Researcher: The target is a bacterial abasic site processing protein: MCGRFVQLTPPAALAALFGVDPTLSPLPNVPPRYNAAPTQDLMVVRRNPETGRRHLDLLRWGLVPSFAKGPSGGASLINARSETVAEKPTFRAAWRVRRRCIVPADAFYEWKAVDKRRQPFVISRADGSPMSFAGLWDGWKDPGTGQWLRTFTILTCPATERLRPLHERMPVILPDTDISAWLEGEEGAALMRSYPGEALRLTPVSTDVNSVRNEGPNLVEPLAPDEAAAAAALLAPSAV

The starting binder is a nanobody, numbered sequentially along its chain: EVQLVESGGGLVQAGGSLRLSCVASGIDISKNNMAWYRQPPGNERDWVATIIRNIPAYADSVKGRFTVSRDNAKNTLYLQMNSLEPEDTATYYCWDFANFIWGQGTLVTVSS

Folding the sequences together gives this model.
Amino acid sequence: MCGRFVQLTPPAALAALFGVDPTLSPLPNVPPRYNAAPTQDLMVVRRNPETGRRHLDLLRWGLVPSFAKGPSGGASLINARSETVAEKPTFRAAWRVRRRCIVPADAFYEWKAVDKRRQPFVISRADGSPMSFAGLWDGWKDPGTGQWLRTFTILTCPATERLRPLHERMPVILPDTDISAWLEGEEGAALMRSYPGEALRLTPVSTDVNSVRNEGPNLVEPLAPDEAAAAAALLAPSAV
Amino acid sequence: EVQLVESGGGLVQAGGSLRLSCVASGIDISKNNMAWYRQPPGNERDWVATIIRNIPAYADSVKGRFTVSRDNAKNTLYLQMNSLEPEDTATYYCWDFANFIWGQGTLVTVSS
Repeated sequence: MCGRFVQLTPPAALAALFGVDPTLSPLPNVPPRYNAAPTQDLMVVRRNPETGRRHLDLLRWGLVPSFAKGPSGGASLINARSETVAEKPTFRAAWRVRRRCIVPADAFYEWKAVDKRRQPFVISRADGSPMSFAGLWDGWKDPGTGQWLRTFTILTCPATERLRPLHERMPVILPDTDISAWLEGEEGAALMRSYPGEALRLTPVSTDVNSVRNEGPNLVEPLAPDEAAAAAALLAPSAV
Repeated sequence: EVQLVESGGGLVQAGGSLRLSCVASGIDISKNNMAWYRQPPGNERDWVATIIRNIPAYADSVKGRFTVSRDNAKNTLYLQMNSLEPEDTATYYCWDFANFIWGQGTLVTVSS
């Protein structure tokens, strides 16, 4: 599952890439996130159906359905399986009203289990451009305070062969040509598919990222060449 | 392997101009998404400009004064800095989004 990612492309650059007009609403003022984790407020792109305009908004990671009795269940709803999202009671209502969003991500993390340890890899587009994760969002009105909580989940699909040594699932990564259809179109289900593994780069990184409390550019720094080669060998099939 | 080397920093009076260079090796700069950041003395590293999918973007504090560009033949990223102000004093770094690497930095000092 996608439980950690990197969001470091600045808000103004994201606005330019996604066609968000910053003169119509202020952009989020947030630091780069080298270790974006569940329950954090992170940038997403949404389209307002009333105006047709795109916005760059802060939403909390971990979907809280509009019908929830409280916000506490959201920490477990950080991903939604694309195969069942339209039918699952938790997601069905938001899906039917097309509360789709884009979660821009410079990379995501996955771990290779090695005995009692976990070797993290940062996974990014080979060209270095931000990935567009397909997301679903919902609004929950706190009955006690009357305030709105807006939250999102990341859609997942079966991992490509390239990523399968790390995990069976991957985020749904939309090609640039699908972004308008995802945000604006009637049919989203056909867009939820695996991204080509050859367009992804897997880079082993320091285990410092394993703690959600660690933050900073060192988390995405490549390991030294001999360490990187040893870590990359973990993805090769084992001899039996 | 991949290296980024910044140059062109120095001392300049307010209102002046400098052009910073970031020479890349081990990557093809024409295909990579790049950025400029700066670190003022005693402060955190701040974003200055990006060029992503050939679309430039700028921090509000430099918009209209700074221009990011590249020369593919020289495999070099540039930052043209005009109308410099004392608050532009910082070590300037280039960043490669594809490899997640920094250069070593070049110091710019703007005197009043």

Where does it sit?

Modeller: On a patch that includes the target's helical Ala12, Ala13, Ala16 and Leu17, a loop from Ala126 to Pro130, strand residues around Val122, and the charged Asp106, Asp176 and Arg201. All structures and outcomes here are computed, not measured.

Researcher: Rate p.Arg53Trp, in the binder's CDR2, as positive, negative or null for affinity.

Modeller: Strongly negative, by prediction. Arg53 forms a salt bridge with target Asp176 and a hydrogen bond with Ser129, despite the nearby positive Arg125. Tryptophan lies against target Leu17, Ser129 and Asp176 and hydrogen-bonds to Asp127, which apparently cannot replace the charge pairing.

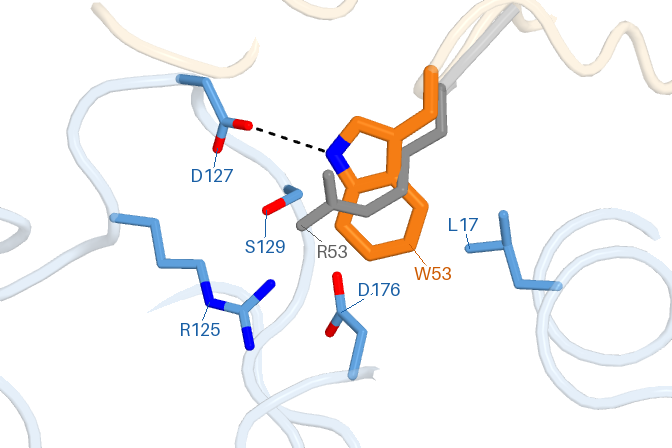
Binder p.Arg53Trp, old side chain gray and new orange, with target Leu17, Arg125, Asp127, Ser129 and Asp176 in blue. In every panel, a dashed line is a polar contact in that particular model; the text counts only contacts that most of the models share.

Researcher: Which way does affinity move with p.Ala57Val + p.Asn99Tyr?

Modeller: It is predicted to stay about level, so neither is kept. In CDR2, valine reaches target Ala12 as well as Ala13. In CDR3, tyrosine retains asparagine's hydrogen bond to target Arg201 and also rests against it. The extra contact brings no evident gain.

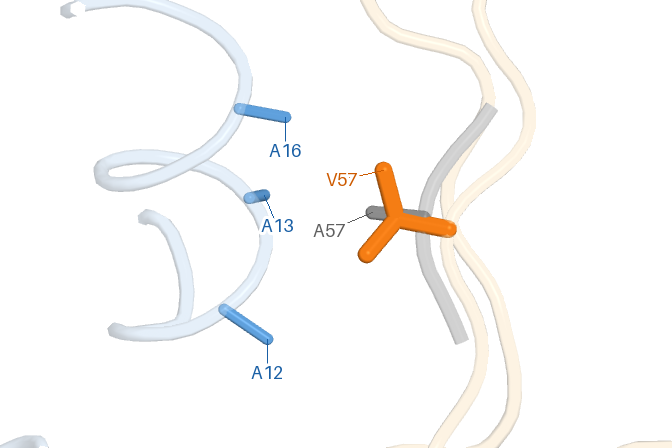
Binder p.Ala57Val with target Ala12, Ala13 and Ala16.

Researcher: Is p.Asn99Asp + p.Ile101Thr an improvement or a regression?

Modeller: A large predicted regression. Aspartate turns the hydrogen bond with target Arg201 into a salt bridge, while CDR3 position 101 has no stable contact either way. Binder Asn33 loses its packing against target Gly128, but the contacts hardly explain such a drop.

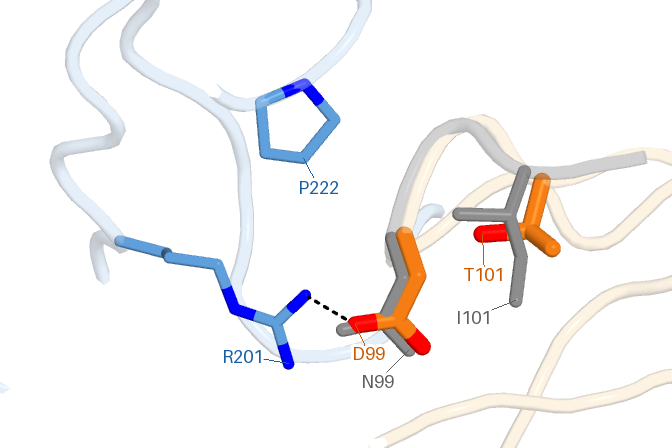
Binder p.Asn99Asp + p.Ile101Thr with target Arg201 and Pro222.

Researcher: True or false: p.Tyr58Pro would outperform the best design so far.

Modeller: False, it is expected to underperform badly. Both residues only graze target Ala12, and binder Ile52 gains contact with target Thr9, so contacts offer no explanation. Proline may distort the CDR2 backbone.

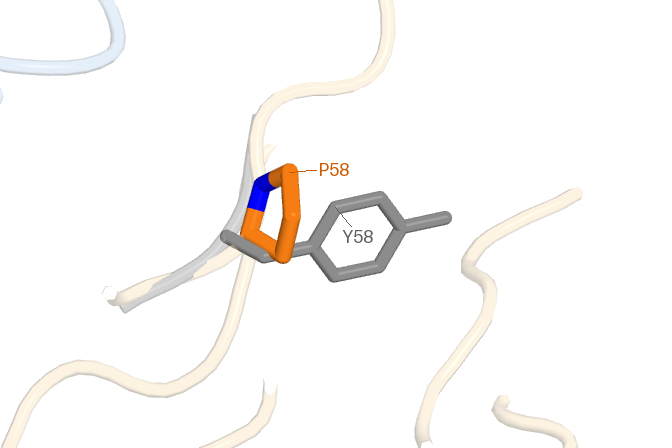
Binder p.Tyr58Pro in close-up.

Researcher: Does p.Ala57Val + p.Asn99His hurt or help binding?

Modeller: It helps, in the prediction, and both substitutions carry forward. Valine again adds target Ala12, histidine gives up the hydrogen bond and merely brushes target Arg201 and Pro222, and binder Arg53 gains contact with target Leu17. The earlier valine design differs only in having Tyr99, so histidine suits this position better, though the contacts don't show why.

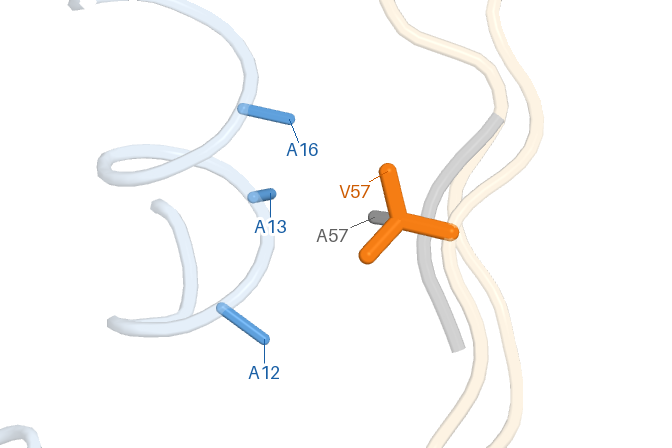
Binder p.Ala57Val with target Ala12, Ala13 and Ala16.

Researcher: How would you rate p.Arg53Thr + p.Phe97Trp for affinity?

Modeller: Very negative, as modelled. In CDR3, tryptophan keeps phenylalanine's contacts with target Leu8 and Gly128 and adds Thr9, Pro10 and Asp106. The short, neutral Thr53 loses the salt bridge to target Asp176 and scarcely reaches Leu17. That loss is a plausible cause, but the two effects aren't separated.

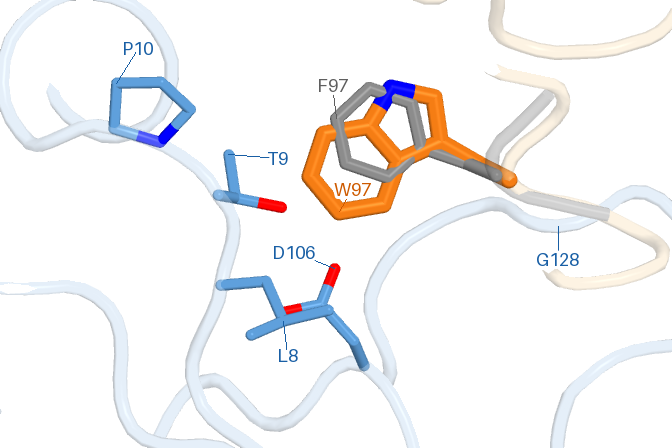
Binder p.Phe97Trp with target Leu8, Thr9, Pro10, Asp106 and Gly128.

Researcher: Where does affinity go with p.His99Glu + p.Phe100Ile?

Modeller: Sharply downward, by prediction. Beforehand, His99 sits lightly by target Arg201, and Phe100 nestles against target Ala107, Val122, Ser124 and Val220. The variant cannot be placed reliably, so its contacts are unknown. Isoleucine may cover that largely nonpolar surface less well than a flat ring.

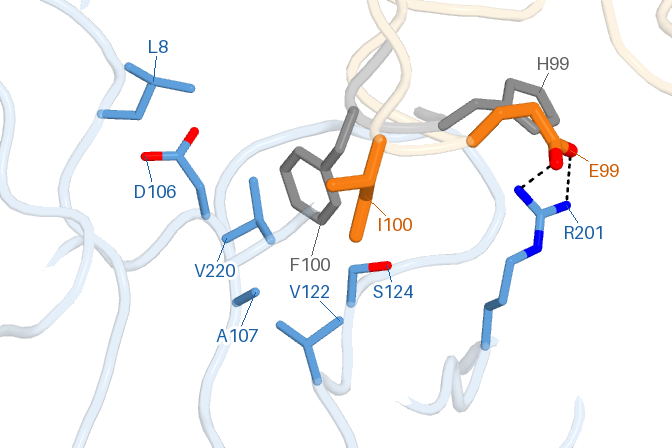
Binder p.His99Glu + p.Phe100Ile with target Ala107, Val122, Ser124, Arg201 and Val220.

Researcher: Improvement or regression for p.Thr50Gln + p.Ile52Phe + p.Arg53Ala + p.Phe97Ile?

Modeller: A large computed regression. Gln50 loses threonine's contact with target Ala13, and Phe52 keeps target Leu17 but trades Pro130 for Ser129. Ala53 holds no lasting contact, and Ile97 leaves target Leu8 and only skims Gly128. Thinner packing and the missing salt bridge could both contribute.

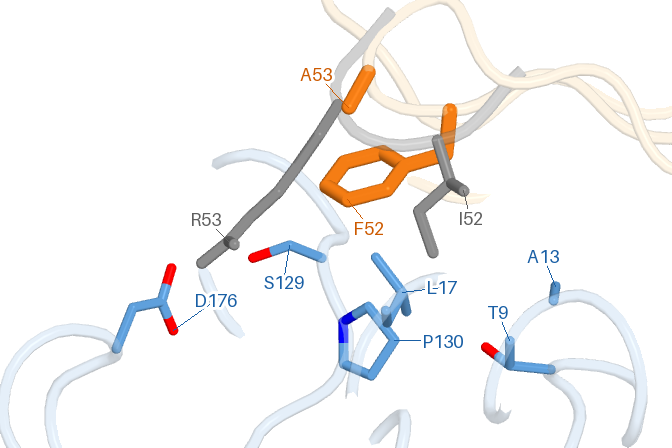
Binder p.Ile52Phe + p.Arg53Ala with target Leu17, Ser129, Pro130 and Asp176.

Researcher: True or false: p.Phe97Asn would beat the best design so far.

Modeller: True, it is predicted to bind better, and it is kept. Where phenylalanine leans on target Leu8 and Gly128, asparagine hydrogen-bonds to Asp106 and the Gly128 backbone. Binder Asn33 also gains a backbone-to-backbone hydrogen bond with target Asp127, and binder Ala98 settles against that same residue. A small amide probably satisfies these polar groups while letting the loop fit closer.

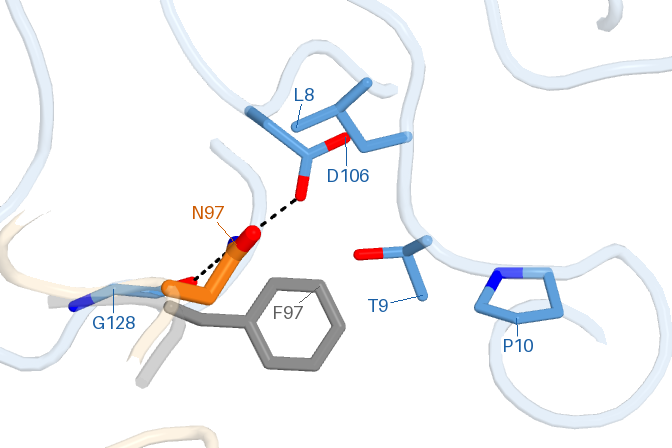
Binder p.Phe97Asn with target Leu8, Asp106 and Gly128.

Researcher: Say whether p.Val57Ile + p.Phe100His hurts or helps.

Modeller: It hurts predicted binding greatly. Isoleucine shifts along the target helix from Ala12 and Ala13 to Ala13 and Ala16. Histidine keeps target Val122 and Val220, hydrogen-bonding to the latter's backbone, but loses Ala107 and Ser124. Binder Ile101 also leaves target Pro222. A smaller, polar ring may suit this surface poorly, though Ile57 could share the blame.

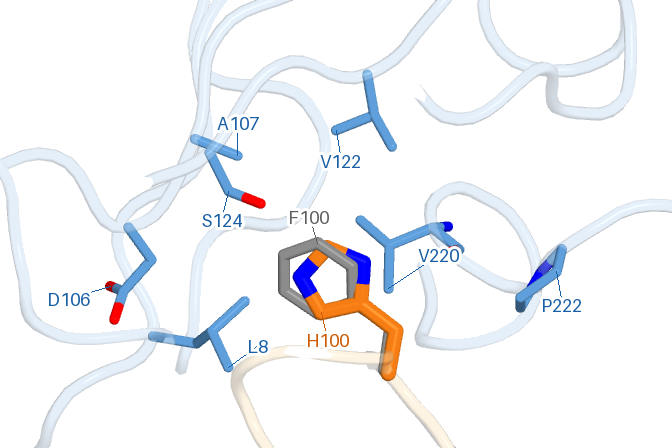
Binder p.Phe100His with target Ala107, Val122, Ser124, Val220 and Pro222.

Researcher: Rate p.Lys31Gly + p.Asn33Ala + p.Ile55Leu + p.Pro56Ile for affinity.

Modeller: Positive, as computed, and all four carry forward. In CDR1, position 31 still only grazes target Asp127. Ala33 loses a hydrogen bond to target Gly128 but stays against it and keeps the backbone bond to Asp127. In CDR2, Leu55 rests on target Ala16 and Leu17, where isoleucine hardly reached Ala16, while position 56 remains without stable contact. Binder Thr50 and Ile52 pick up target Ala13 and Pro130, respectively. Better helix coverage may be responsible, but no single substitution can be credited.

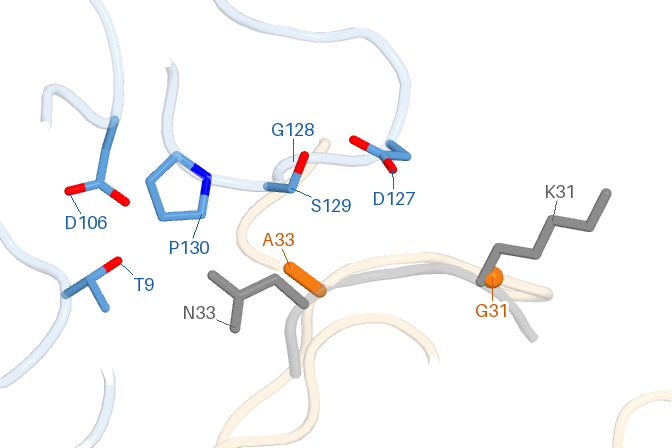
Binder p.Lys31Gly + p.Asn33Ala with target Asp127, Gly128, Ser129 and Pro130.

Researcher: Which direction does affinity take with p.Gly31Ser?

Modeller: It is expected to stay roughly put, so glycine remains. Both residues just brush target Asp127, suggesting that a small side chain matters little at this edge.

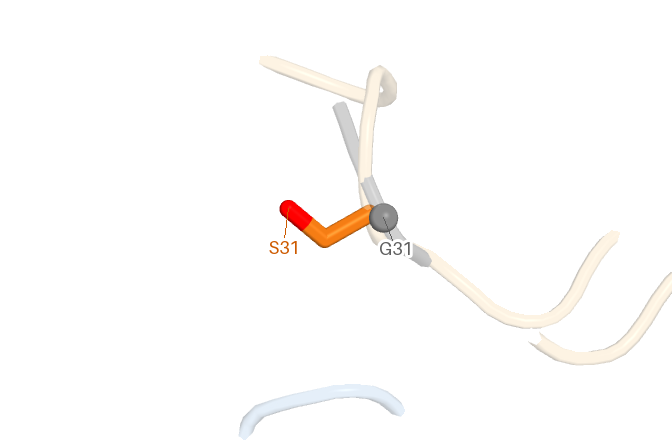
Binder p.Gly31Ser in close-up.

Researcher: Is p.Arg53Tyr + p.Leu55Pro a step forward or back?

Modeller: A predicted step back. By now Arg53 forms salt bridges with target Asp127 and Asp176 and hydrogen-bonds to Ser129. Tyrosine offers only packing against target Leu17 and Ser129, and proline abandons leucine's helix contacts. Either loss could matter.

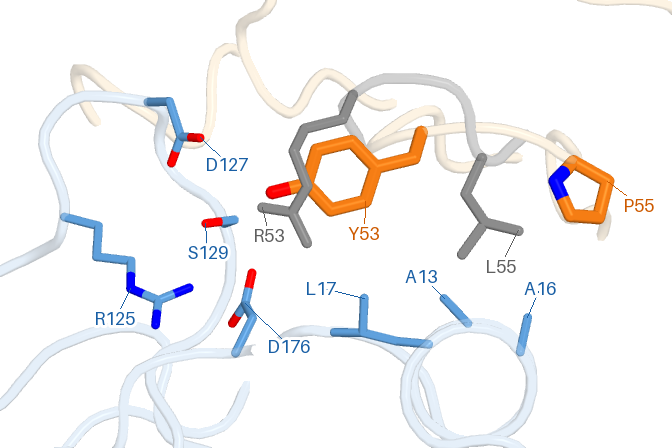
Binder p.Arg53Tyr + p.Leu55Pro with target Ala16, Leu17, Asp127, Ser129 and Asp176.

Researcher: True or false: p.Thr50Phe + p.Ile52Gln + p.Val57Thr + p.Ala98Ser would outperform the best design so far.

Modeller: False, its modelled binding is far worse. Phe50 adds target Thr9 and Leu17, and Thr57 and Ser98 preserve their predecessors' contacts. Gln52 loses target Leu17 and Pro130, and binder Arg53 loses its hydrogen bond to target Ser129. Polar groups beside nonpolar surface, or crowding by the new ring, might explain it.

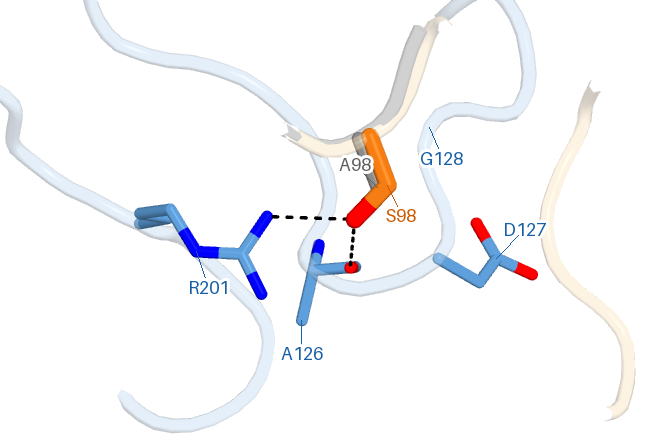
Binder p.Ala98Ser with target Ala126, Asp127, Gly128 and Arg201.

Researcher: Does p.Arg53Leu + p.Phe100His help or hurt?

Modeller: It is predicted to hurt severely. Leucine forfeits both salt bridges and the hydrogen bond, only skimming target Asp127. Histidine again bonds to the backbone of target Val220 while losing Ala107 and Ser124. Both substitutions may contribute.

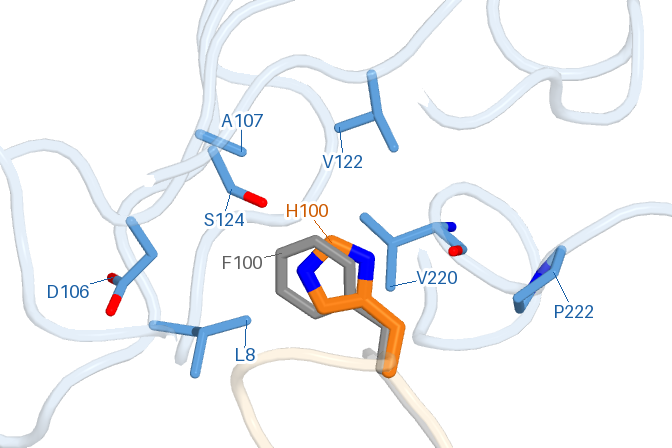
Binder p.Phe100His with target Ala107, Val122, Ser124, Val220 and Pro222.

Researcher: Which design is best overall?

Modeller: The one carrying p.Lys31Gly + p.Asn33Ala + p.Ile55Leu + p.Pro56Ile + p.Ala57Val + p.Phe97Asn + p.Asn99His. It has a confidently modelled interface and is predicted to bind far better than the start: EVQLVESGGGLVQAGGSLRLSCVASGIDISGNAMAWYRQPPGNERDWVATIIRNLIVYADSVKGRFTVSRDNAKNTLYLQMNSLEPEDTATYYCWDNAHFIWGQGTLVTVSS

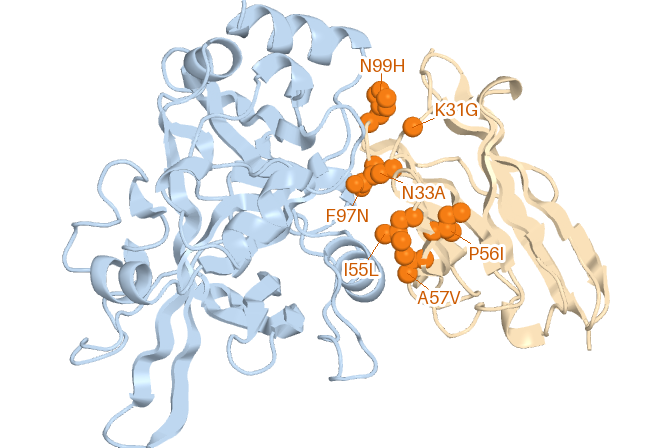
The final complex, target pale blue and binder pale orange, with side chains that differ from the start as orange spheres.

Researcher: What does this target want from a binder?

Modeller: The predictions favor arginine at binder position 53, pairing with target Asp127 and Asp176, and a small amide at 97, bonding to target Asp106 and Gly128. They favor phenylalanine at 100 against the target's Val122 and Val220, although its replacements always come with another substitution. Aliphatic side chains at binder positions 52, 55 and 57 cover the target helix, while the backbones of Ala33 and Ala98 hold target Asp127 and Arg201. At 99, histidine fares better than tyrosine.

They disfavor neutral replacements for Arg53, proline at 58 and, more tentatively, smaller or polar residues at 100. Added contact alone is a poor guide, since designs that gain packing or even a salt bridge can still lose predicted affinity.